Designing an antibody Fv against dephospho-CoA kinase

The site on this Bacteroidota dephospho-CoA kinase posed a problem of mixed chemistry. Acidic and basic side chains lay close together among helices, strands and loops, with aliphatic and aromatic residues scattered between them. A charge that suited one target residue could easily repel its neighbor, so a binder had to satisfy polar groups and cover nonpolar ones within the same small area.

Target sequence, possibly a single domain of the enzyme: MVKVGLTGGIGSGKTTVSNFLLDYGIPVYNSDSKGKTLMSTNLELKNNIVSIFGERVYDNGILNTNLLSSIVFNDSSKIEQLNNLVHPKVAQDFNQWVGKNNNKPILVKEAAILIESGAYLNMDKIILVVSKKLTRINRVSKRDSTDLESIEKRINHQLTDNEKIKYADYIIENNSSLENLKLEVLKVVNIIKEIN

Starting Fv, heavy and light variable domains: VH: EVQLVESGGGLVQPGGSLRLSCAASGYTSEYFEFNWVRQAPGKGLEWVGRIDNEDGETQYSGKFKGRFTISADTSKNTAYLQMNSLRAEDTAVYYCARLVIEDGEIKTVWGQGTLVTVSS VL: DIQMTQSPSSLSASVGDRVTITCRSSQSLSDGGGPSIVEWYQQKPGKAPKLLIYKINKLQSGVPSRFSGSGSGTDFTLTISSLQPEDFATYYCFQHRGSSSTFGQGTKVEIK

The two are predicted to dock like this:
């Protein structure tokens, strides 16, 4: 079984690649969405978040992500505190998920800050999704600019694609059609399967 | 297949200037850095600097104290090394190097180098 | 800037020998302090360098399996398990950490 890290900058198309992996029958653990879920469902994590950020970030047990984002906006100390609470819980949840899927030849962990957080050290292979800067700007301008992923990238001194490439084993370029992207994903999957 | 061709080398007097070019041909991504590396005759490799093709940021070895400037023209797929206040110790073969993606795999491509001779 | 010191500066070896080249950095390059990269290059006279090893221990595509890399912290090693005639060349370590990069001074491998 091969653990594969999937990463890419905001607007790169990382989530689209993740969906194609699922279409090919490869289980994907989305660290970003699981982190949000754990902040609402893990009692220890929830208590720790309340202790630092106040009870107001929850409404009837459900995390108010917009409010939390506004509290940590432009505050590198507060986002670091939040990450230090969340990342260990995501790591524990990921390990349990790997155990549930131990019969699969390839498992993928999707994370926006896979390299910057150090999570890449637990992966056997790293896939980096890249796209042209102009294309990424167009995609981002059509989305809410206050989401937690955008704020984390800004505050955590995000590496450029050129810096990230040095950590990657495989690169998927998302600069053409979705059909071509799906074929590039299959090509990389087949290479990984052949090595193992 | 990606190829890199350096040009602009030659003989220059001390205190002079030269501009080197590194033209990339074939399939290339817009997201890869260009590196400049030099090698004096009979000596080892020395990293000069790089330009990040994504945002245009440059980084330099401190040994050159601002005498060298790296730039790029993305529309021409070309990087440049502007060398000013040249000294005899700047005599070297200058290489450019770039990371490329082939079938999802990362490879490093080097040019053949261009010779700069600084002599009176 | 991080200094990279190679040892030895030169060596003589026969075909079939095991060759070990070391590289020491002036600062830790281990994974405990954030992202860092060590690479190994081969250069033959009159030719551009060729990448052999990336990410400390990953073999570049098309490079023979007799080449291997290892190390952490400040100490890194290139090993050639059974030297071949085409392996007589100069070898360089190269580091990336943050905004600067540095080559080692090189190790020349010669025929005994």
């Amino acid at each position: 079984m091969v653990k594969v890290g999937l990463t890419g900058g905001i607007g790169s198309g990382k989530t689209t690649v993740s969906n194609f992996l699922l279409d090919y029958g490869i289980p994907v653990y989305n660290s970003d969405s699981k982190g949000k879920t754990l902040m609402s469902t893990n009692l220890e994590l929830k208590n720790n978040i309340v202790s630092i950020f106040g009870e107001r970030v929850y409404d009837n047990g459900i995390l108010n992500t917009n409010l939390l984002s506004s509290i940590v906006f432009n505050d590198s100390s507060k986002i670091e505190q939040l990450n230090n609470l969340v990342h260990p819980k995501v790591a524990q949840d990921f390990n349990q998920w790997v155990g549930k899927n131990n019969n699969k030849p390839i498992l993928v962990k999707e994370a926006a800050i896979l390299i910057e957080s150090g999570a890449y050290l637990n992966m056997d292979k790293i896939i980096l999704v890249v796209s042209k800067k102009l294309t990424r700007i167009n995609r981002v301008s059509k989305r809410d600019s206050t989401d937690l992923e955008s704020i984390e990238k800004r505050i955590n001194h995000q590496l450029t694609d050129n810096e990230k490439i040095k950590y990657a084993d495989y690169i998927i370029e998302n600069n053409s059609s979705l059909e071509n992207l799906k074929l590039e994903v299959l090509k990389v999957v087949n290479i990984i399967k052949e090595i193992n | 297949e990606v190829q890199l061709v350096e040009s602009g080398g030659g003989l220059v007097q001390p205190g002079g200037s030269l501009r080197l070019s590194c033209a990339a041909s074939g399939y290339t991504s817009e997201y890869f850095e260009f590196n400049w590396v030099r090698q004096a005759p009979g000596k080892g490799l020395e990293w000069v600097g790089r330009i990040d093709n994504e945002d245009g940021e440059t980084q330099y070895s401190g040994k050159f104290k601002g005498r060298f400037t790296i730039s790029a023209d993305t529309s021409k797929n070309t990087a440049y090394l502007q060398m000013n206040s040249l000294r005899a110790e700047d005599t070297a073969v200058y290489y450019c190097a770039r990371l490329v993606i082939e079938d999802g795999e990362i490879k490093t491509v080097w040019g053949q180098g261009t010779l700069v001779t600084v002599s009176s | 800037d991080i200094q990279m010191t190679q040892s030895p500066s030169s060596l003589s070896a026969s075909v079939g020998d095991r060759v070990t080249i070391t590289c020491r950095s002036s600062q830790s390059l281990s994974d405990g302090g954030g992202p860092s990269i060590v690479e190994w290059y081969q250069q033959k006279p009159g030719k551009a360098p060729k990448l052999l090893i990336y990410k400390i221990n990953k073999l570049q595509s098309g490079v023979p399996s007799r080449f291997s890399g290892s190390g952490s912290g400040t100490d890194f090693t290139l090993t050639i398990s059974s030297l071949q005639p085409e392996d007589f060349a100069t070898y360089y370590c190269f580091q990336h950490r943050g905004s600067s990069s540095t080559f080692g001074q090189g190790t020349k491998v010669e025929i005994k």

All structures and all shifts in binding described here came from computation, not measurement. Residues are numbered sequentially along each chain, without an antibody numbering scheme. Binder residues are marked heavy or light, and all others belong to the target. Each step was made on the parent, meaning the best design up to that point.

Step 1. Heavy G104S was predicted to improve recognition of the target. The starting design had no reliable pose, so there were no earlier contacts to compare. In the variant, this CDR-H3 serine paired its backbone with that of strand residue I171, and made further hydrogen bonds to the I171 backbone and to E184. Serine adds a hydroxyl and is less flexible than glycine, which may have helped settle the loop against the strand. The change was carried forward.

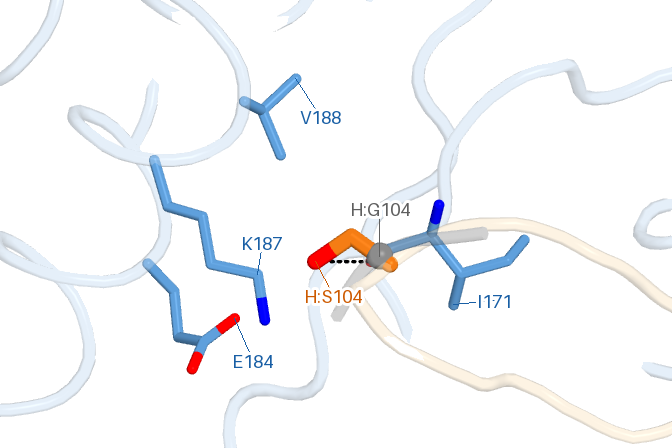
Heavy G104S with target I171, E184, K187 and V188; in the close-ups, the old side chain is gray, the new one orange and the target's residues blue. Only one of the repeated predictions is pictured each time, with dashes for its possible hydrogen bonds; only those that persist from model to model count as bonds in the text.

Step 2. The heavy L99K/light G98R variant was modelled as a stronger binder than its parent. Heavy 99, in CDR-H3, lay against K166 as either leucine or lysine. Light 98, in CDR-L3, went from having no stable contact to resting on L159 and hydrogen bonding to the backbone of H157 and Q158. Elsewhere, heavy D55 reached T160 and heavy S104 bonded to K187, while heavy D103 lost its salt bridge to K187 and heavy E33 came near the like-charged E163. The reach of arginine offered a plausible explanation, but neither change was tested alone. Both were kept.

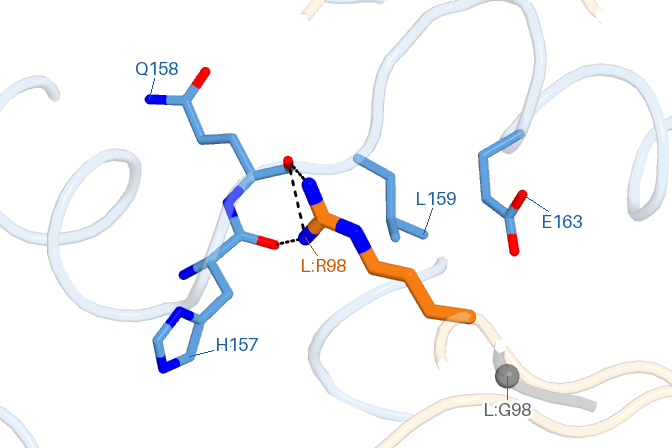
Light G98R with target H157, Q158, L159 and E163.

Step 3. Heavy F32A/D52S was predicted to bind more loosely than the parent. In CDR-H1, heavy F32 had made a backbone hydrogen bond to N162, whereas alanine only grazed that residue. In CDR-H2, heavy D52 had nestled against T160 and N162 and hydrogen bonded to both, but serine kept only the bond to N162. Heavy I106 gained contacts with D169 and Y170. A poorer hold around T160 and N162 may have outweighed that gain, though the loss could not be assigned to either change. Both were dropped.

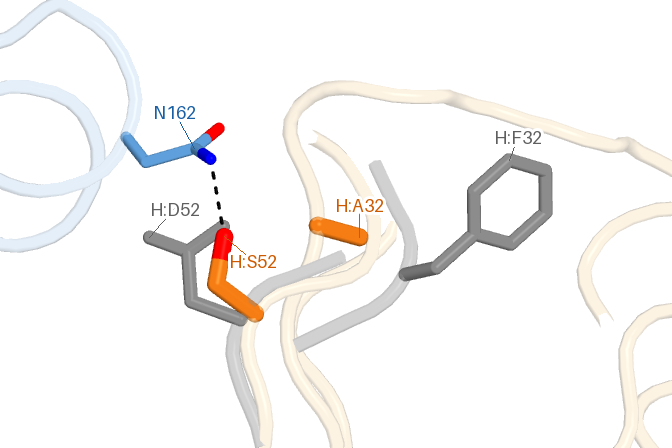
Heavy F32A/D52S with target N162, the old binder laid onto the new pose.

Step 4. The binder with heavy E30D was a weaker predicted hit than the parent. The CDR-H1 glutamate had lain along K132 and hydrogen bonded to the backbone of K133. Aspartate did neither and merely brushed N162. Heavy F32 also lost its backbone bond to N162, although heavy Y27 gained a bond to E173. Since the charge was unchanged, the missing methylene probably cost the side chain its reach. Glutamate stayed.

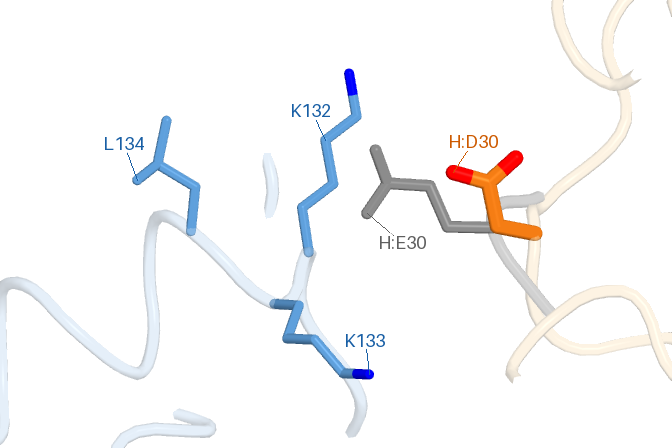
Heavy E30D with target K132, K133 and L134.

Step 5. With heavy D55P, recognition was expected to deteriorate. The CDR-H2 aspartate had touched T160, while proline found no lasting partner. Heavy D52 lost its hydrogen bond to T160 as well, and a new salt bridge from light R98 to E163 evidently did not compensate. Proline restricts the backbone and lacks an amide hydrogen, so it may have distorted the turn facing T160. The change was discarded.

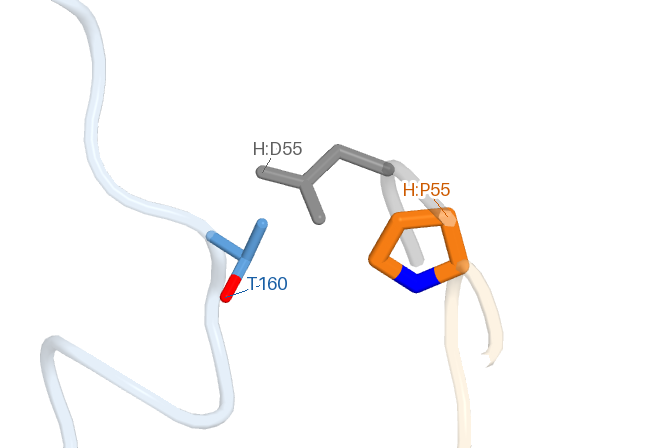
Heavy D55P with target T160.

Step 6. Built from the same parent, heavy D52R was computed to be the weaker binder. Arginine lay against E163 and formed a salt bridge with it, but gave up the aspartate's close contacts and hydrogen bonds with T160 and N162. Heavy E54 also lost its bond to the D161 backbone. Together with step 3, this suggested that a short carboxylate able to engage both T160 and N162 was worth more here than a new ion pair. Aspartate was retained.

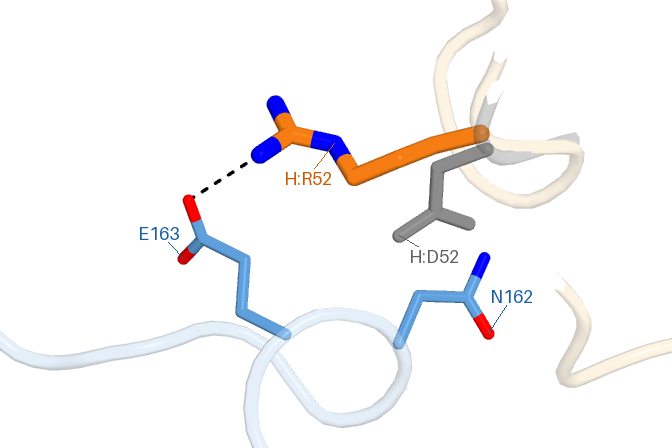
Heavy D52R with target N162 and E163, the old binder laid onto the new pose.

Step 7. Heavy N53P was likely on par with the parent in predicted binding. This CDR-H2 asparagine had only skimmed N162, and proline made no persistent contact. Nearby, the backbone bond to N162 passed from heavy F32 to heavy E33, and heavy Y31 gained a bond to E173. The position apparently had little to lose in this parent, and the rearrangements seemed to balance. The change was not adopted.

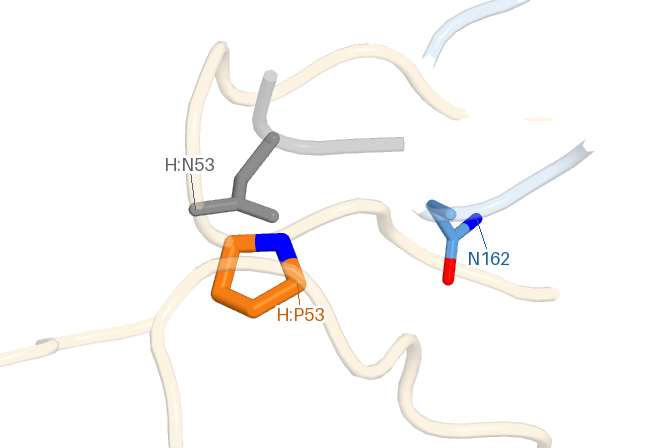
Heavy N53P with target N162.

Step 8. Heavy R50Y gave a weaker hit than the parent in the model. The CDR-H2 arginine had sat close to K166, an apparently unfavorable pairing of positive charges. Tyrosine removed that pairing but did not engage the target, and contacts from light P35 to Y120 and light R98 to L159 disappeared. The local contacts did not explain the result, although the arginine may have helped position neighboring loops. It remained in place.

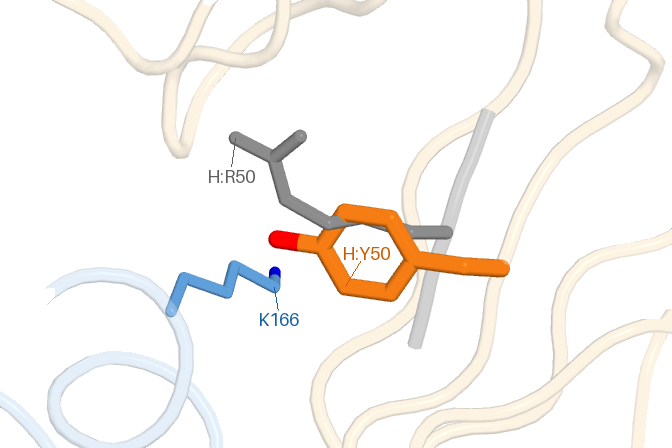
Heavy R50Y with target K166.

Step 9. Recognition was predicted to improve with heavy E105R. The CDR-H3 glutamate had rested on Y170. Arginine kept that contact and extended to helix residue I191, while heavy S104 lost its bond to K187. A long side chain ending in a flat guanidinium group can cover aromatic and aliphatic surface, which may account for the gain. No salt bridge appeared to explain it. This variant became the parent.

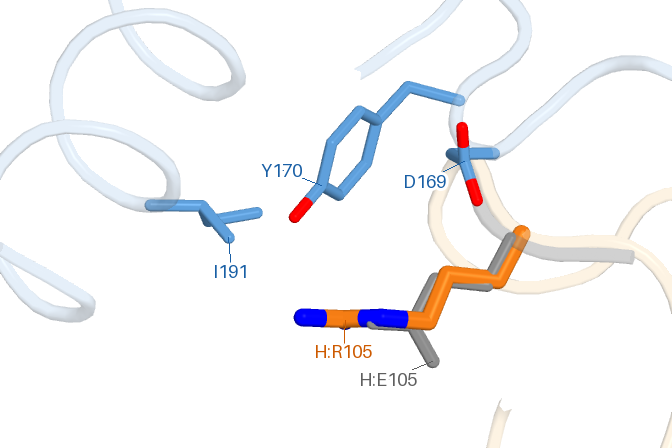
Heavy E105R with target D169, Y170 and I191.

Step 10. The light H96K variant was, by prediction, a far weaker binder than its parent. The CDR-L3 histidine had fitted against both E163 and K166 and hydrogen bonded to each. Lysine kept only a nonbonded contact with K166. Heavy E33 lost its salt bridge to K166 too, although light R98 gained one to E163. A neutral histidine can both donate and accept hydrogen bonds, which suits adjacent opposite charges. Lysine can only donate, and it probably repelled K166. Histidine was kept.

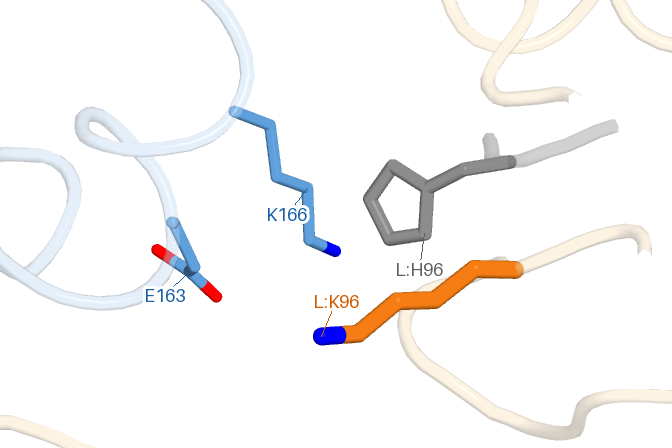
Light H96K with target E163 and K166.

Step 11. Light P35V looked about level with the parent in computed binding. The CDR-L1 proline had sat against Y120 and Y167. Valine touched Y120 and L121 instead, and preserved the backbone hydrogen bond to Y167. Either compact nonpolar side chain seemed adequate for this patch, and the parent was left as it was.

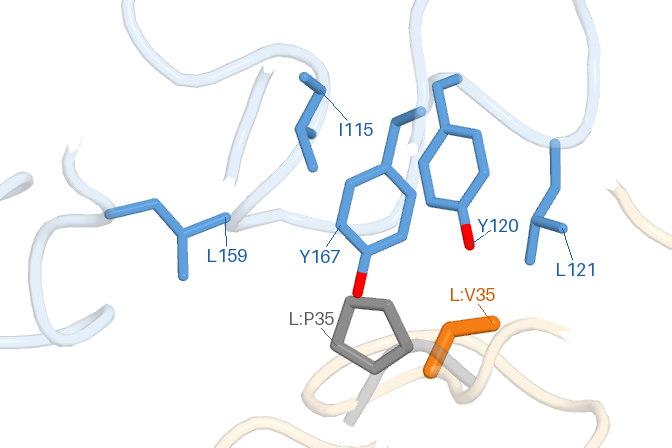
Light P35V with target I115, Y120, L121, L159 and Y167.

Step 12. The binder with heavy F32G was a stronger predicted hit than the parent. The backbone hydrogen bond to N162 survived removal of the ring, and neighboring heavy E33 shifted its packing from N162 to K166. The position evidently worked through its main chain, and glycine may have given the loop room or flexibility to settle. Alanine in step 3 had come with a second change, so it was no clean test of size. Glycine was carried forward.

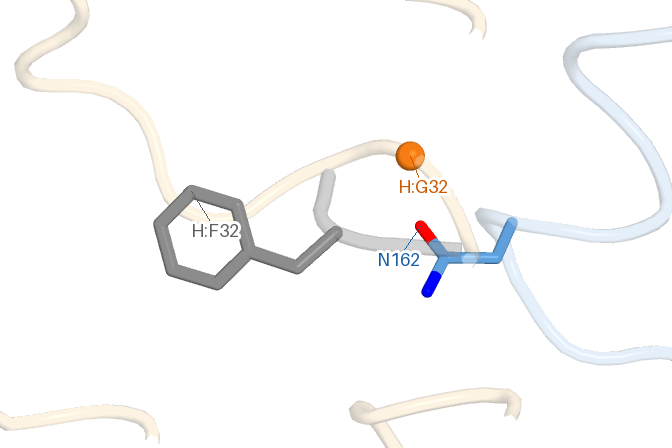
Heavy F32G with target N162, the old binder laid onto the new pose.

Step 13. Heavy I106Y was expected to impair recognition. The CDR-H3 isoleucine had fitted among I165, A168, D169 and I171, where a helix gives way to a loop and strand. Tyrosine touched only I165 and K166. Its long, flat ring probably could not occupy a recess suited to a branched aliphatic side chain. The change was rejected.

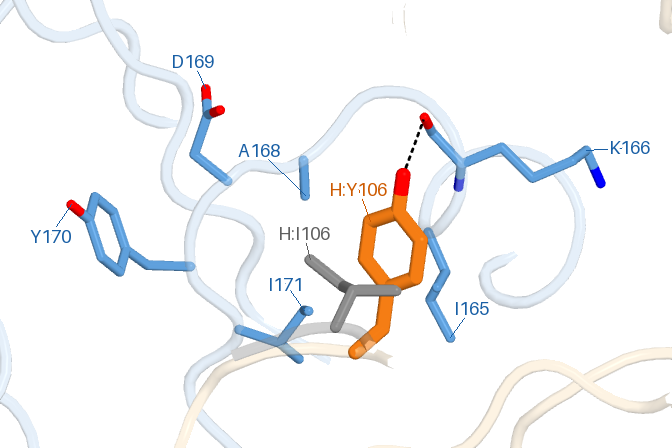
Heavy I106Y with target I165, K166, A168, D169, Y170 and I171.

Step 14. The heavy Y31V/light G34P variant was modelled as about as strong as its parent. In CDR-H1, heavy Y31 had contacted V130, D161, I165 and E173 and hydrogen bonded to N175 and the K132 backbone. Valine retained only V130 and I165. In CDR-L1, proline gained a contact with Y167 where glycine had made no stable one. A gain may have offset a loss, or the nonpolar contacts of heavy 31 may have sufficed; the paired changes could not distinguish these readings. Neither was kept.

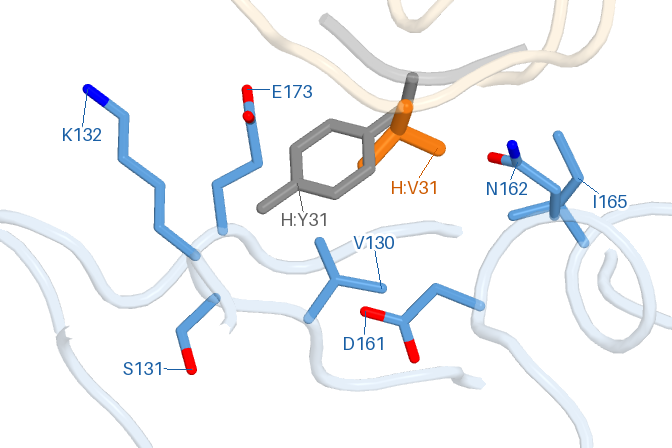
Heavy Y31V with target V130, S131, K132, D161, N162, I165 and E173.

Step 15. Heavy G32L was predicted to bind more loosely than the parent. Leucine kept the backbone bond to N162 but added no contact. Heavy N53 and heavy E54 lost their hydrogen bonds to N162, and heavy E33 no longer packed against K166. As with phenylalanine, bulk here appeared to hinder the fit of neighboring residues. Glycine stayed.

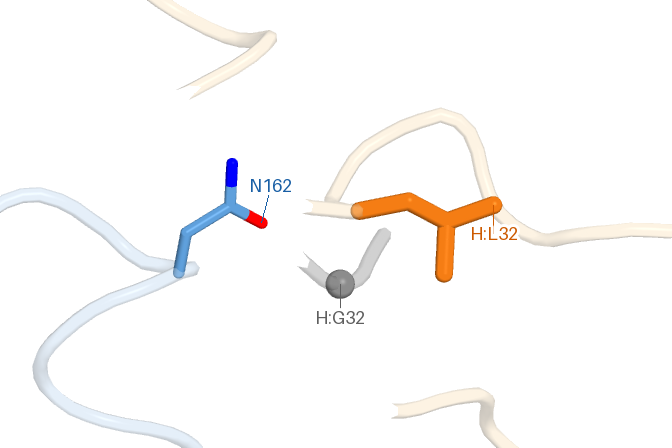
Heavy G32L with target N162.

The best design overall came from step 12 and carried heavy F32G/L99K/G104S/E105R and light G98R. Its predicted binding was far better than that of the start, although the modelled interface was only moderately certain.

Final sequence: VH: EVQLVESGGGLVQPGGSLRLSCAASGYTSEYGEFNWVRQAPGKGLEWVGRIDNEDGETQYSGKFKGRFTISADTSKNTAYLQMNSLRAEDTAVYYCARKVIEDSRIKTVWGQGTLVTVSS VL: DIQMTQSPSSLSASVGDRVTITCRSSQSLSDGGGPSIVEWYQQKPGKAPKLLIYKINKLQSGVPSRFSGSGSGTDFTLTISSLQPEDFATYYCFQHRRSSSTFGQGTKVEIK

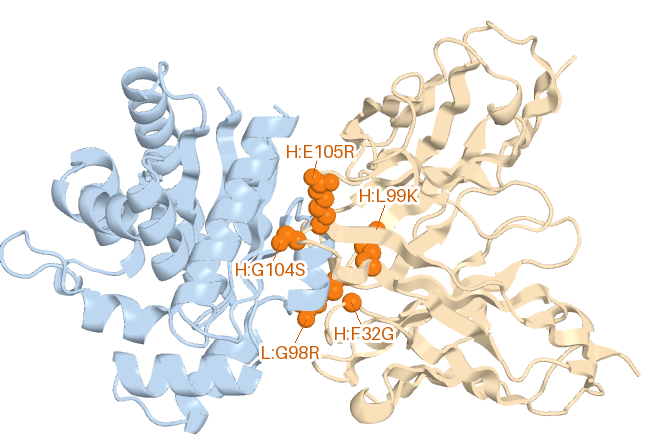
The whole final complex, with the target pale blue, the binder pale orange and side chains that differ from the start as orange spheres.

The predictions favored a binder that gripped the target from T160 to I171. Around T160 and N162, they favored a short carboxylate at heavy 52, aspartate over proline at heavy 55, and glycine at heavy 32. The E163 and K166 pair was best served by histidine at light 96, with heavy E33 forming a salt bridge to K166. Along the strand, the preferred residues were a small hydroxyl side chain at heavy 104, arginine over Y170 at heavy 105, and a branched aliphatic side chain at heavy 106. At the margins, glutamate at heavy 30 reached K132, and light 35 accepted proline or valine. Heavy K99 and light R98 were supported only as a pair.

The predictions argued most strongly against lysine at light 96. They also disfavored bulk at heavy 32, tyrosine at heavy 50 or 106, and a shorter acid at heavy 30. Neither adding a salt bridge nor removing a like-charge pairing was enough when the surrounding hydrogen bonds and packing were lost.